# Antibody Fv variants against the Planctomycetota RNA polymerase alpha subunit

Target sequence: MPRIPLNSVDQQHDDLLAKLEMSTAEIGLTVRTTNCLEEKGIFTVRDLLNCTPADLLSISNFGEKTLDEVYSALEGVGFYRHTRQLARATAVAV

Starting Fv: VH: EVQLVESGAEVKKPGSSVKVSCKASGDPFKFYSISWVRQAPGQGLEWMGGIIPIITRINYAQKFQGRVTITADESTSTAYMELSSLRSEDTAVYYCARSIDEFNYNGEGYYTMGVWGQGTTVTVSS VL: QSALTQPASVSGSLGQSVTISCTGSSSNIGYDGHVSWYQQHPGKAPNLMIYDTNRASGVSNRFSGSKSGNTASLTISGLQAEDEADYYCSSRGDSHRGVFGGGTKLTVL

The target was DNA-directed RNA polymerase subunit alpha from Planctomycetota, possibly a single domain of it. All structures and binding outcomes here came from computational prediction, and none was measured. Fv residues carry the prefix H: (heavy) or L: (light) and are numbered sequentially along each chain. Residues without a prefix, such as H13 and L16, belong to the target.

The site combined helical residues, including H13, L16, L17, L20, R46, L49 and N50, with loops at C51–T52 and G78–Q85. In the starting model, H:F31 of CDR-H1 lay against H13 and L16. In CDR-H2, H:I54 touched L17 and H:I55 rested on L20 and L49, while their backbones hydrogen-bonded to R46 and N50, respectively. H:R57 added a hydrogen bond to the L49 backbone.

In CDR-H3, H:E102 hydrogen-bonded to H13 and H:F103 covered L16 and L49. H:Y105 lay along L16, K19, G78 and F79, pairing its backbone with that of Y80. On the light chain, L:Y31 hydrogen-bonded to R81, L:H34 met T83 and L:H96 met T52.

## 1. H:I55→P, L:Y31→G and L:S95→D

Together, H:I55→P, L:Y31→G and L:S95→D were predicted to be severely damaging relative to the starting Fv. The mutant could not be placed reliably on the target. Proline lacks an amide hydrogen and restricts the backbone, so it may have disrupted the hold of H:I55 on L20, L49 and N50. Glycine also removed the side chain that had bonded to R81, whereas L:S95 had only grazed T52. No single mutation could be blamed, and the starting Fv was kept.

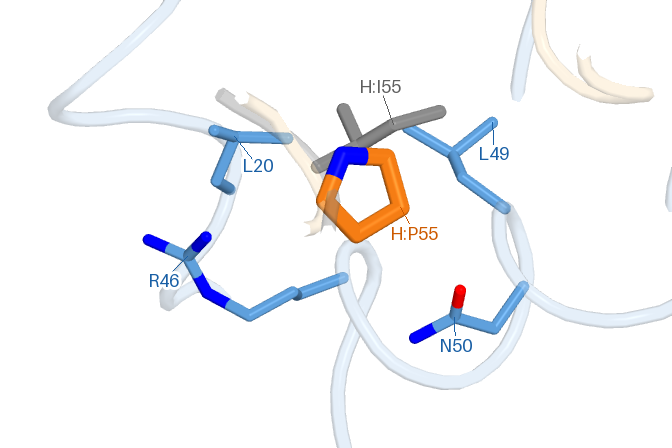
H:I55→P beside L20, R46, L49 and N50, with the old side chain in gray, the new one in orange and target residues in blue. Each close-up shows one of several predicted models, with close polar atoms joined by dashes; the text goes by what most predictions agree on, which may be fewer bonds.

## 2. L:H34→S and L:S95→D

The mutant carrying L:H34→S and L:S95→D outperformed the starting Fv in silico, and both mutations were carried forward. Serine gave up the histidine's packing against T83 and found no stable partner. The aspartate stayed at the fringe of T52, like the serine before it. These contacts did not explain the gain, and neither mutation was tested alone.

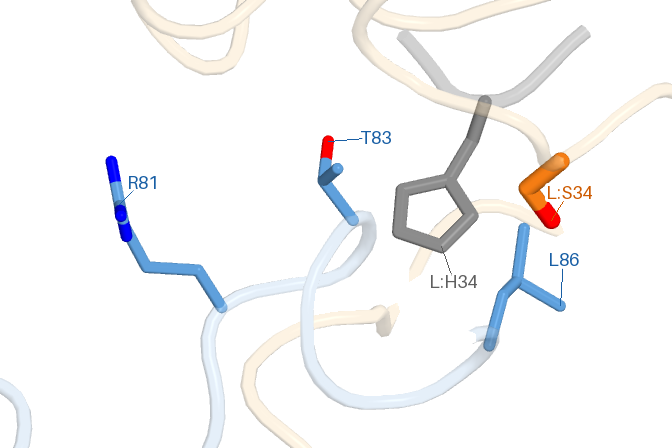
L:H34→S with target residues R81, T83 and L86.

## 3. H:F103→M, L:D32→E and L:S34→L

H:F103→M, L:D32→E and L:S34→L were predicted to be tolerated, roughly matching the best design so far, and were not kept. Methionine retained the phenylalanine's contact with F79 but exchanged L16 for L49, suggesting that a flexible hydrophobic side chain could serve here. L:D32 had rested on H82, whereas the longer glutamate formed a salt bridge with R81, and L:L34 now reached H82. The new contacts brought no net advantage.

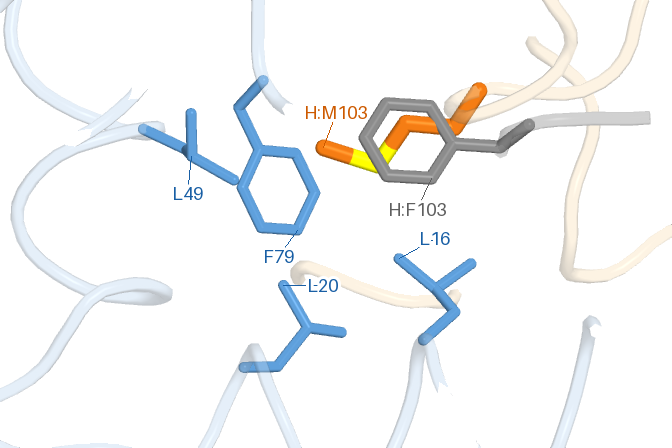
H:F103→M among target residues L16, L20, L49 and F79.

## 4. H:I54→R

With H:I54→R, the modelled interaction got much weaker, and the mutation was dropped. Isoleucine had touched L17 while its backbone bonded to R46. The arginine mutant gave no trustworthy pose, so its contacts were unknown. A long, charged side chain was probably a poor match for this leucine surface, and its positive charge may also have been unwelcome near R46.

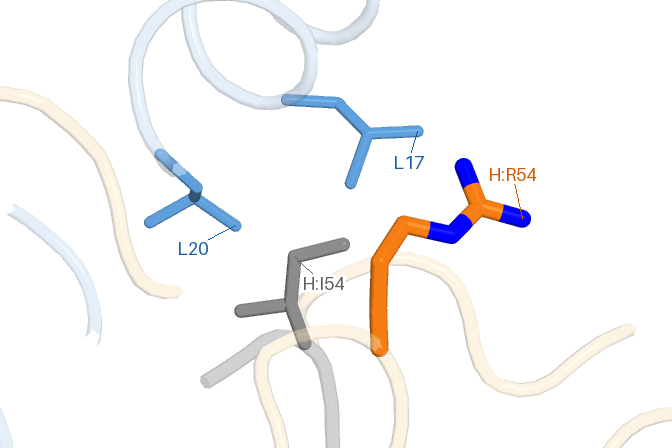
H:I54→R next to target residues L17 and L20.

## 5. H:I55→W

H:I55→W was computed to be strongly unfavorable and was discarded. The isoleucine had fitted against L20 and L49, with a backbone hydrogen bond to N50, and no dependable binding mode emerged for tryptophan. Hydrophobicity alone was evidently not enough. The indole may have been too bulky to let the CDR-H2 backbone approach the target.

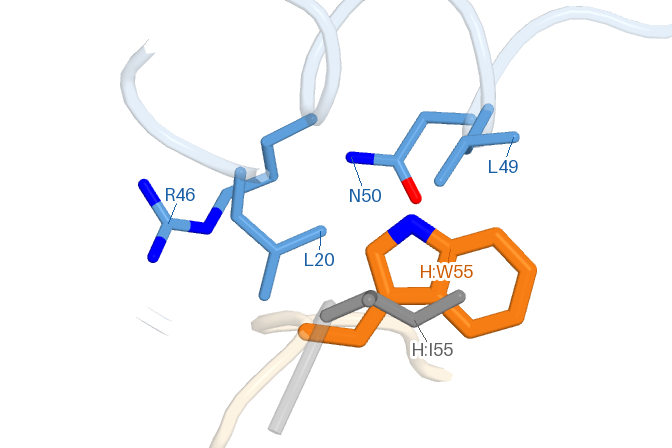
H:I55→W with target residues L20, R46, L49 and N50.

## 6. H:I54→Q, H:N106→Q and H:Y111→Q

The combination of H:I54→Q, H:N106→Q and H:Y111→Q underperformed by a wide margin in silico and was not retained. Its position on the target was uncertain. Previously, H:I54 had contacted L17 and R46, H:Y111 had leaned on H82, and H:N106 had merely skirted G78, Y80, Q85 and R88. Harm from a polar residue at H:54 would agree with mutant 4, but losing the aromatic ring against H82 could also have contributed.

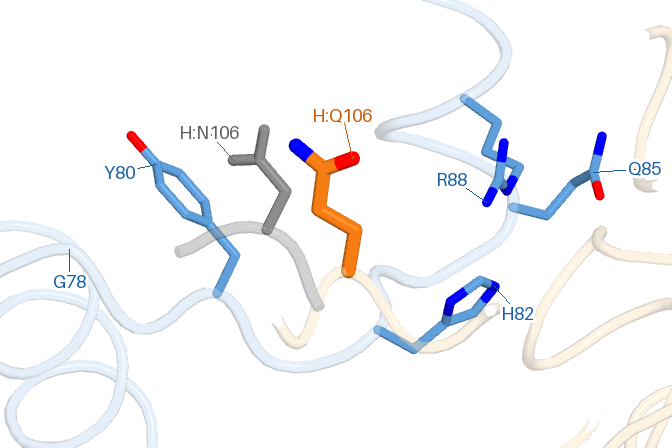
H:N106→Q with target residues G78, Y80, H82, Q85 and R88.

## 7. H:P28→S, H:Y105→F and H:T112→R

Introducing H:P28→S, H:Y105→F and H:T112→R left the modelled interaction about as strong as before, so the best design so far stood. In that design H:Y105 lay on K19 and G78. Phenylalanine, lacking the hydroxyl, settled among L49, Y71, L74, F79, Y80 and R81 and paired its backbone with that of Y80. H:S28 and H:R112 brushed H13 and T83, respectively, where their predecessors had no lasting contact.

The Fv also shifted, bringing H:K30 onto L17 and H:N104 onto R81 and H82. Meanwhile H:F31 and H:F103 left L16, and L:D32 left H82, so gains and losses may have cancelled.

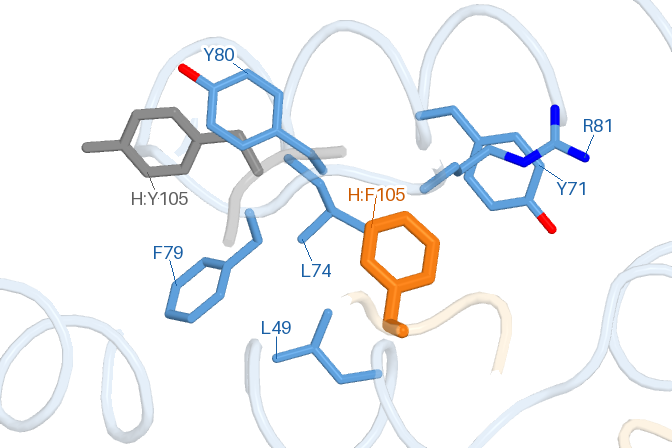
H:Y105→F with target residues L49, Y71, L74, F79, Y80 and R81, the earlier Fv superimposed on the new pose.

## 8. H:F31→Y and L:D32→H

H:F31→Y with L:D32→H was expected neither to help nor to hurt, and the pair was not adopted. Tyrosine covered H13 and L16 as phenylalanine had, consistent with the shared ring doing the work. Histidine at L:32 replaced the packing on H82 with only glancing contact along R81, H82 and T83. The pose moved, and L:S34 came to rest on T83.

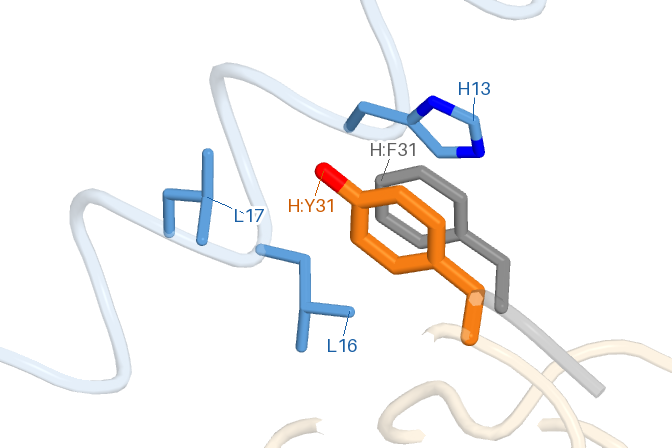
H:F31→Y beside target residues H13, L16 and L17.

## 9. L:S34→W

L:S34→W was computed to be neutral, and serine stayed. Where the serine had no consistent partner, the large indole reached H82 and L86, and L:D32 gained a backbone hydrogen bond to H82. As with the leucine in mutant 3, there seemed to be room for bulk at this position but little reward for supplying it.

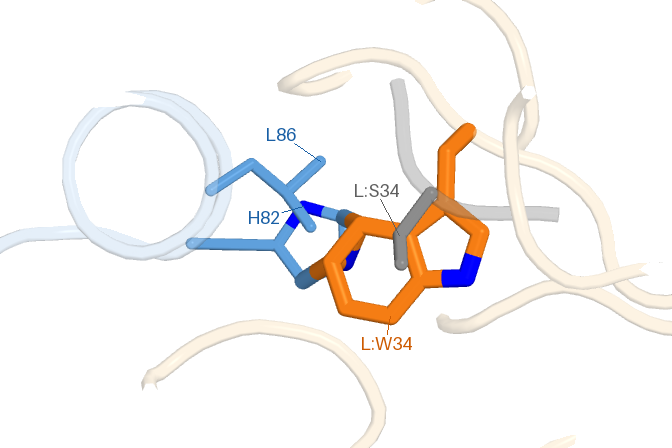
L:S34→W with target residues H82 and L86.

## 10. H:E102→D, H:N106→L and L:D32→Y

The modelled interaction got weaker with H:E102→D, H:N106→L and L:D32→Y, and none was kept. Aspartate, one methylene shorter than glutamate, preserved the hydrogen bond to H13 but lost the packing against it. Leucine lost the asparagine's faint contacts around G78 and Y80, and tyrosine only skimmed H82 and T83 where L:D32 had sat against H82. The Fv shifted, and H:I55 gained contact with R46. Looser packing at several points may have caused the decline.

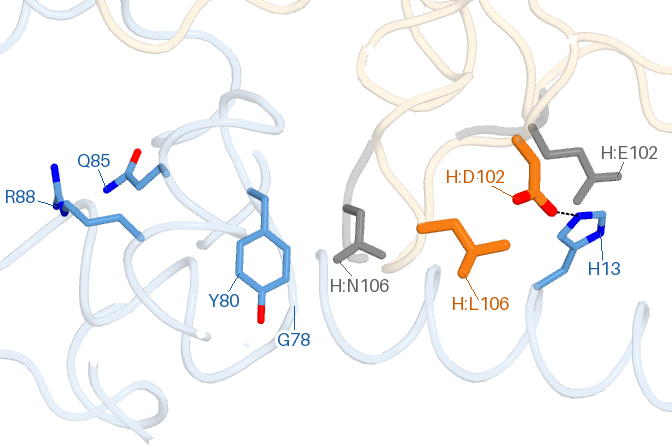
H:N106→L and H:E102→D with target residues H13, G78, Y80, Q85 and R88.

## 11. H:Y105→W

H:Y105→W was predicted to be tolerated without benefit, so tyrosine remained. The tryptophan left K19 and G78 for L49, Y71, L74, F79, Y80 and R81, the largely hydrophobic patch that phenylalanine had occupied in mutant 7. Elsewhere, H:I55 picked up R46 and H:N106 picked up R81. Once again, more extensive contact did not make a better design.

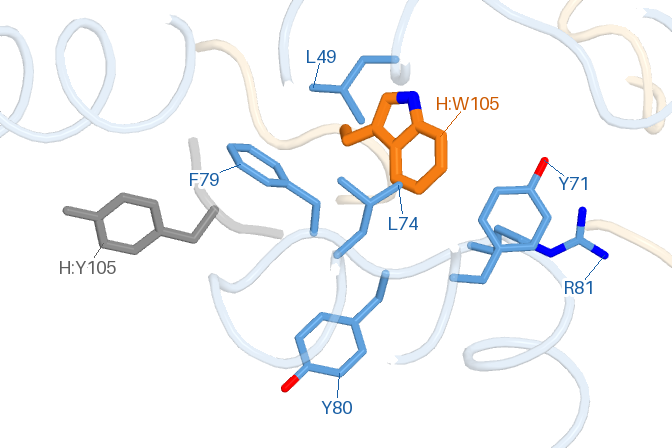
H:Y105→W with target residues L49, Y71, L74, F79, Y80 and R81, the earlier Fv overlaid on the new pose.

## 12. L:R92→L

L:R92→L was predicted to be advantageous and became part of the best design so far. This CDR-L3 arginine had been in marginal contact with H82, and leucine made no persistent contact with the target, while H:F103 lost its packing on F79. The contacts therefore offered no clear explanation. Removing a positive charge near the loop bearing R81 and H82 may have helped, as might altered packing within the Fv.

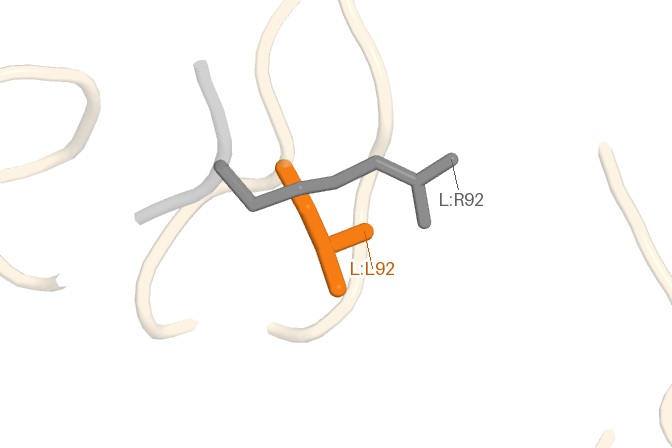
L:R92→L, with no target residue near enough to be shown.

## 13. H:R57→D

The charge reversal H:R57→D was expected to hurt and was rejected. Arginine had hydrogen-bonded to the backbone of L49, whereas the aspartate mutant made a backbone hydrogen bond to N50 instead. A short carboxylate has neither the reach nor the hydrogen-bond donors of arginine, which probably made it an inadequate substitute.

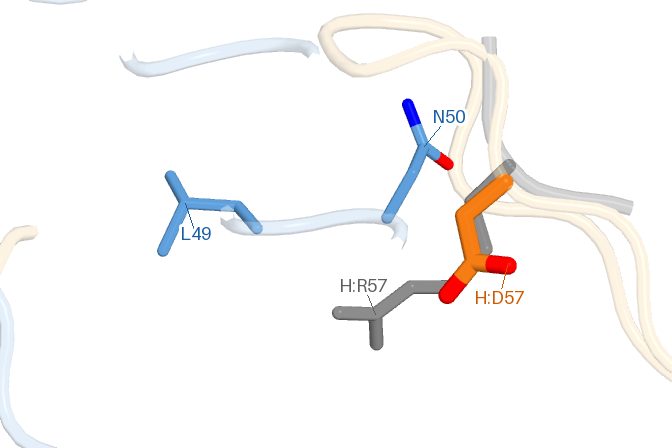
H:R57→D beside target residues L49 and N50.

## 14. H:Y105→F and H:N106→V

In silico, H:Y105→F plus H:N106→V performed on a par with the best design so far, which stayed unchanged. There, H:Y105 lay against L16, K19 and F79, and H:N106 against Y80. Phenylalanine now only grazed G78, Y80 and Q85, and valine scarcely reached Q85. Since neither adding nor shedding contacts here had changed the outcome, this part of CDR-H3 appeared adaptable, although only aromatic residues had been tried at H:105.

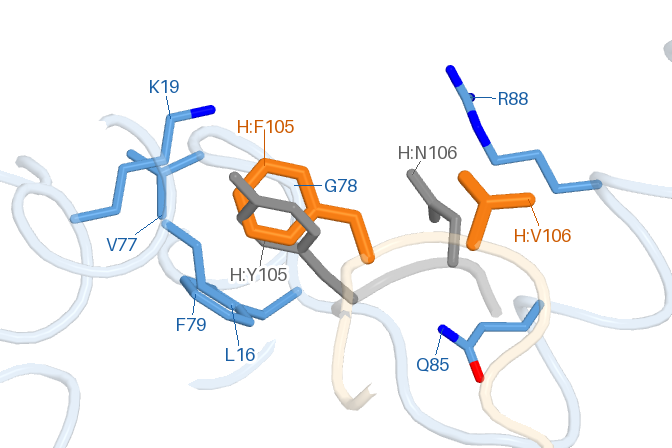
H:Y105→F and H:N106→V with target residues L16, K19, V77, G78, F79, Q85 and R88.

## 15. H:F103→S

H:F103→S was computed to be unfavorable, and phenylalanine was retained. Its ring had covered L16 and L49, while serine held no steady contact. A small polar side chain presumably left these leucines poorly buried. That reading also fitted mutant 3, in which methionine had maintained hydrophobic contact.

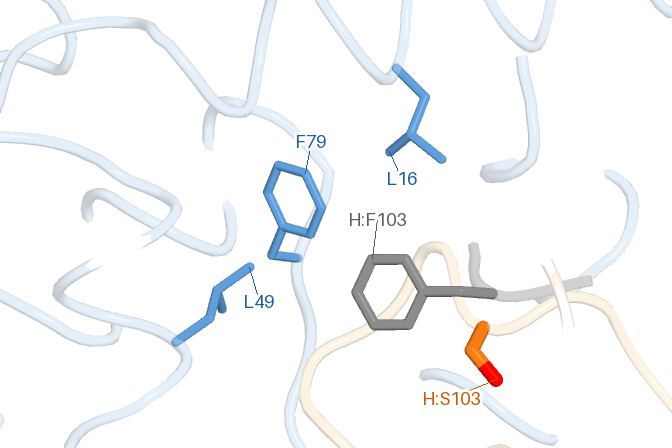
H:F103→S with target residues L16, L49 and F79.

## 16. H:I54→V

The modelled interaction got stronger with H:I54→V, which was carried forward. Valine kept the backbone hydrogen bond to R46 but gave up the packing on L17, so added contact did not account for the gain. It is β-branched and nonpolar like isoleucine, yet one carbon smaller, and may have let CDR-H2 seat more easily. A preference for compact nonpolar residues would also fit the arginine and glutamine mutants.

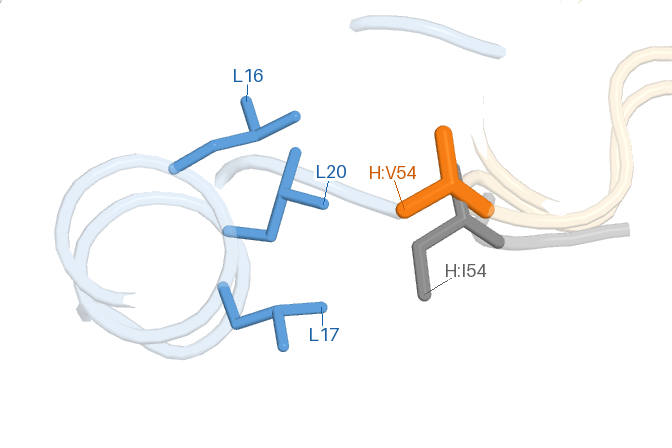
H:I54→V near target residues L16, L17 and L20.

## 17. H:P28→S, H:T56→G and L:H96→Y

The mutant with H:P28→S, H:T56→G and L:H96→Y outperformed the best design so far in silico, and all three were kept. Histidine had touched only T52, whereas tyrosine lay against C51 and T52 and hydrogen-bonded to the C51 backbone. Serine, unlike proline, lightly brushed V9 and H13. Glycine lost the threonine's slight contact with R46 but stayed near N50.

As the pose shifted, H:N104 gained F79 and H:F103 lost L16. The longer reach of tyrosine and extra backbone freedom in CDR-H2 were both plausible contributors, but their effects were not separated.

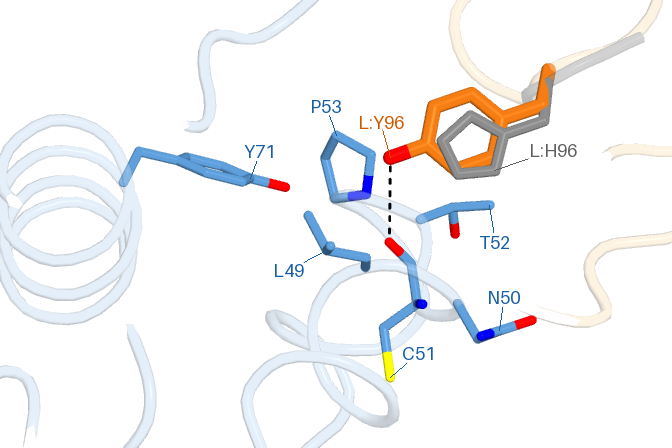
L:H96→Y with target residues L49, N50, C51, T52, P53 and Y71.

## The best design and what the target favored

Mutant 17 was the best overall, with a confidently predicted interface, and it far outperformed the starting Fv in silico. It carried H:P28→S, H:I54→V, H:T56→G, L:H34→S, L:R92→L, L:S95→D and L:H96→Y.

Final Fv: VH: EVQLVESGAEVKKPGSSVKVSCKASGDSFKFYSISWVRQAPGQGLEWMGGIIPVIGRINYAQKFQGRVTITADESTSTAYMELSSLRSEDTAVYYCARSIDEFNYNGEGYYTMGVWGQGTTVTVSS VL: QSALTQPASVSGSLGQSVTISCTGSSSNIGYDGSVSWYQQHPGKAPNLMIYDTNRASGVSNRFSGSKSGNTASLTISGLQAEDEADYYCSSLGDDYRGVFGGGTKLTVL

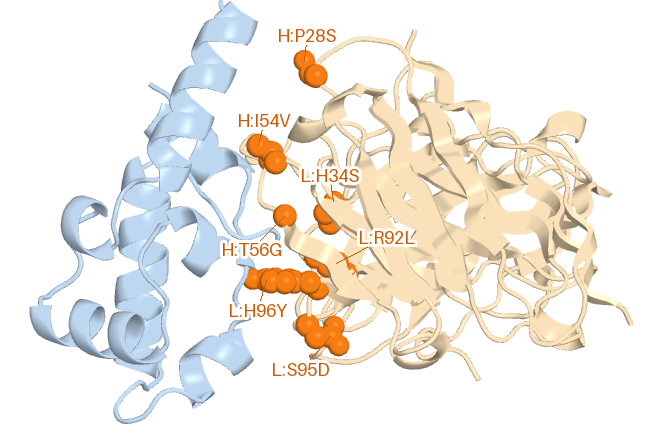
The whole final complex, with the target in pale blue, the Fv in pale orange and side chains that differ from the start as orange spheres.

The predictions favored a close-fitting CDR-H2, with backbone hydrogen bonds to R46 and N50. That meant a compact nonpolar residue at H:54, preferably valine, isoleucine at H:55 against L20 and L49, and arginine at H:57 reaching the L49 backbone. They also favored a sizeable hydrophobic side chain at H:103, which ended against L49 and F79. The best design kept an aromatic ring at H:31 over H13, L16 and L17, glutamate at H:102 on H13, and H:N104 against L16 and F79.

On the target's loops, the favored model placed L:Y96 on C51 and T52 and surrounded H82 with H:Y110, H:Y111, L:D32, L:S34 and L:L92. Extra bulk at L:34 or H:105 brought no predicted gain. The predictions argued most clearly against arginine at H:54 and tryptophan at H:55, followed by aspartate at H:57 and serine at H:103. Glutamine at H:54, proline at H:55 and aspartate at H:102 were also suspect, though each was seen only alongside other mutations.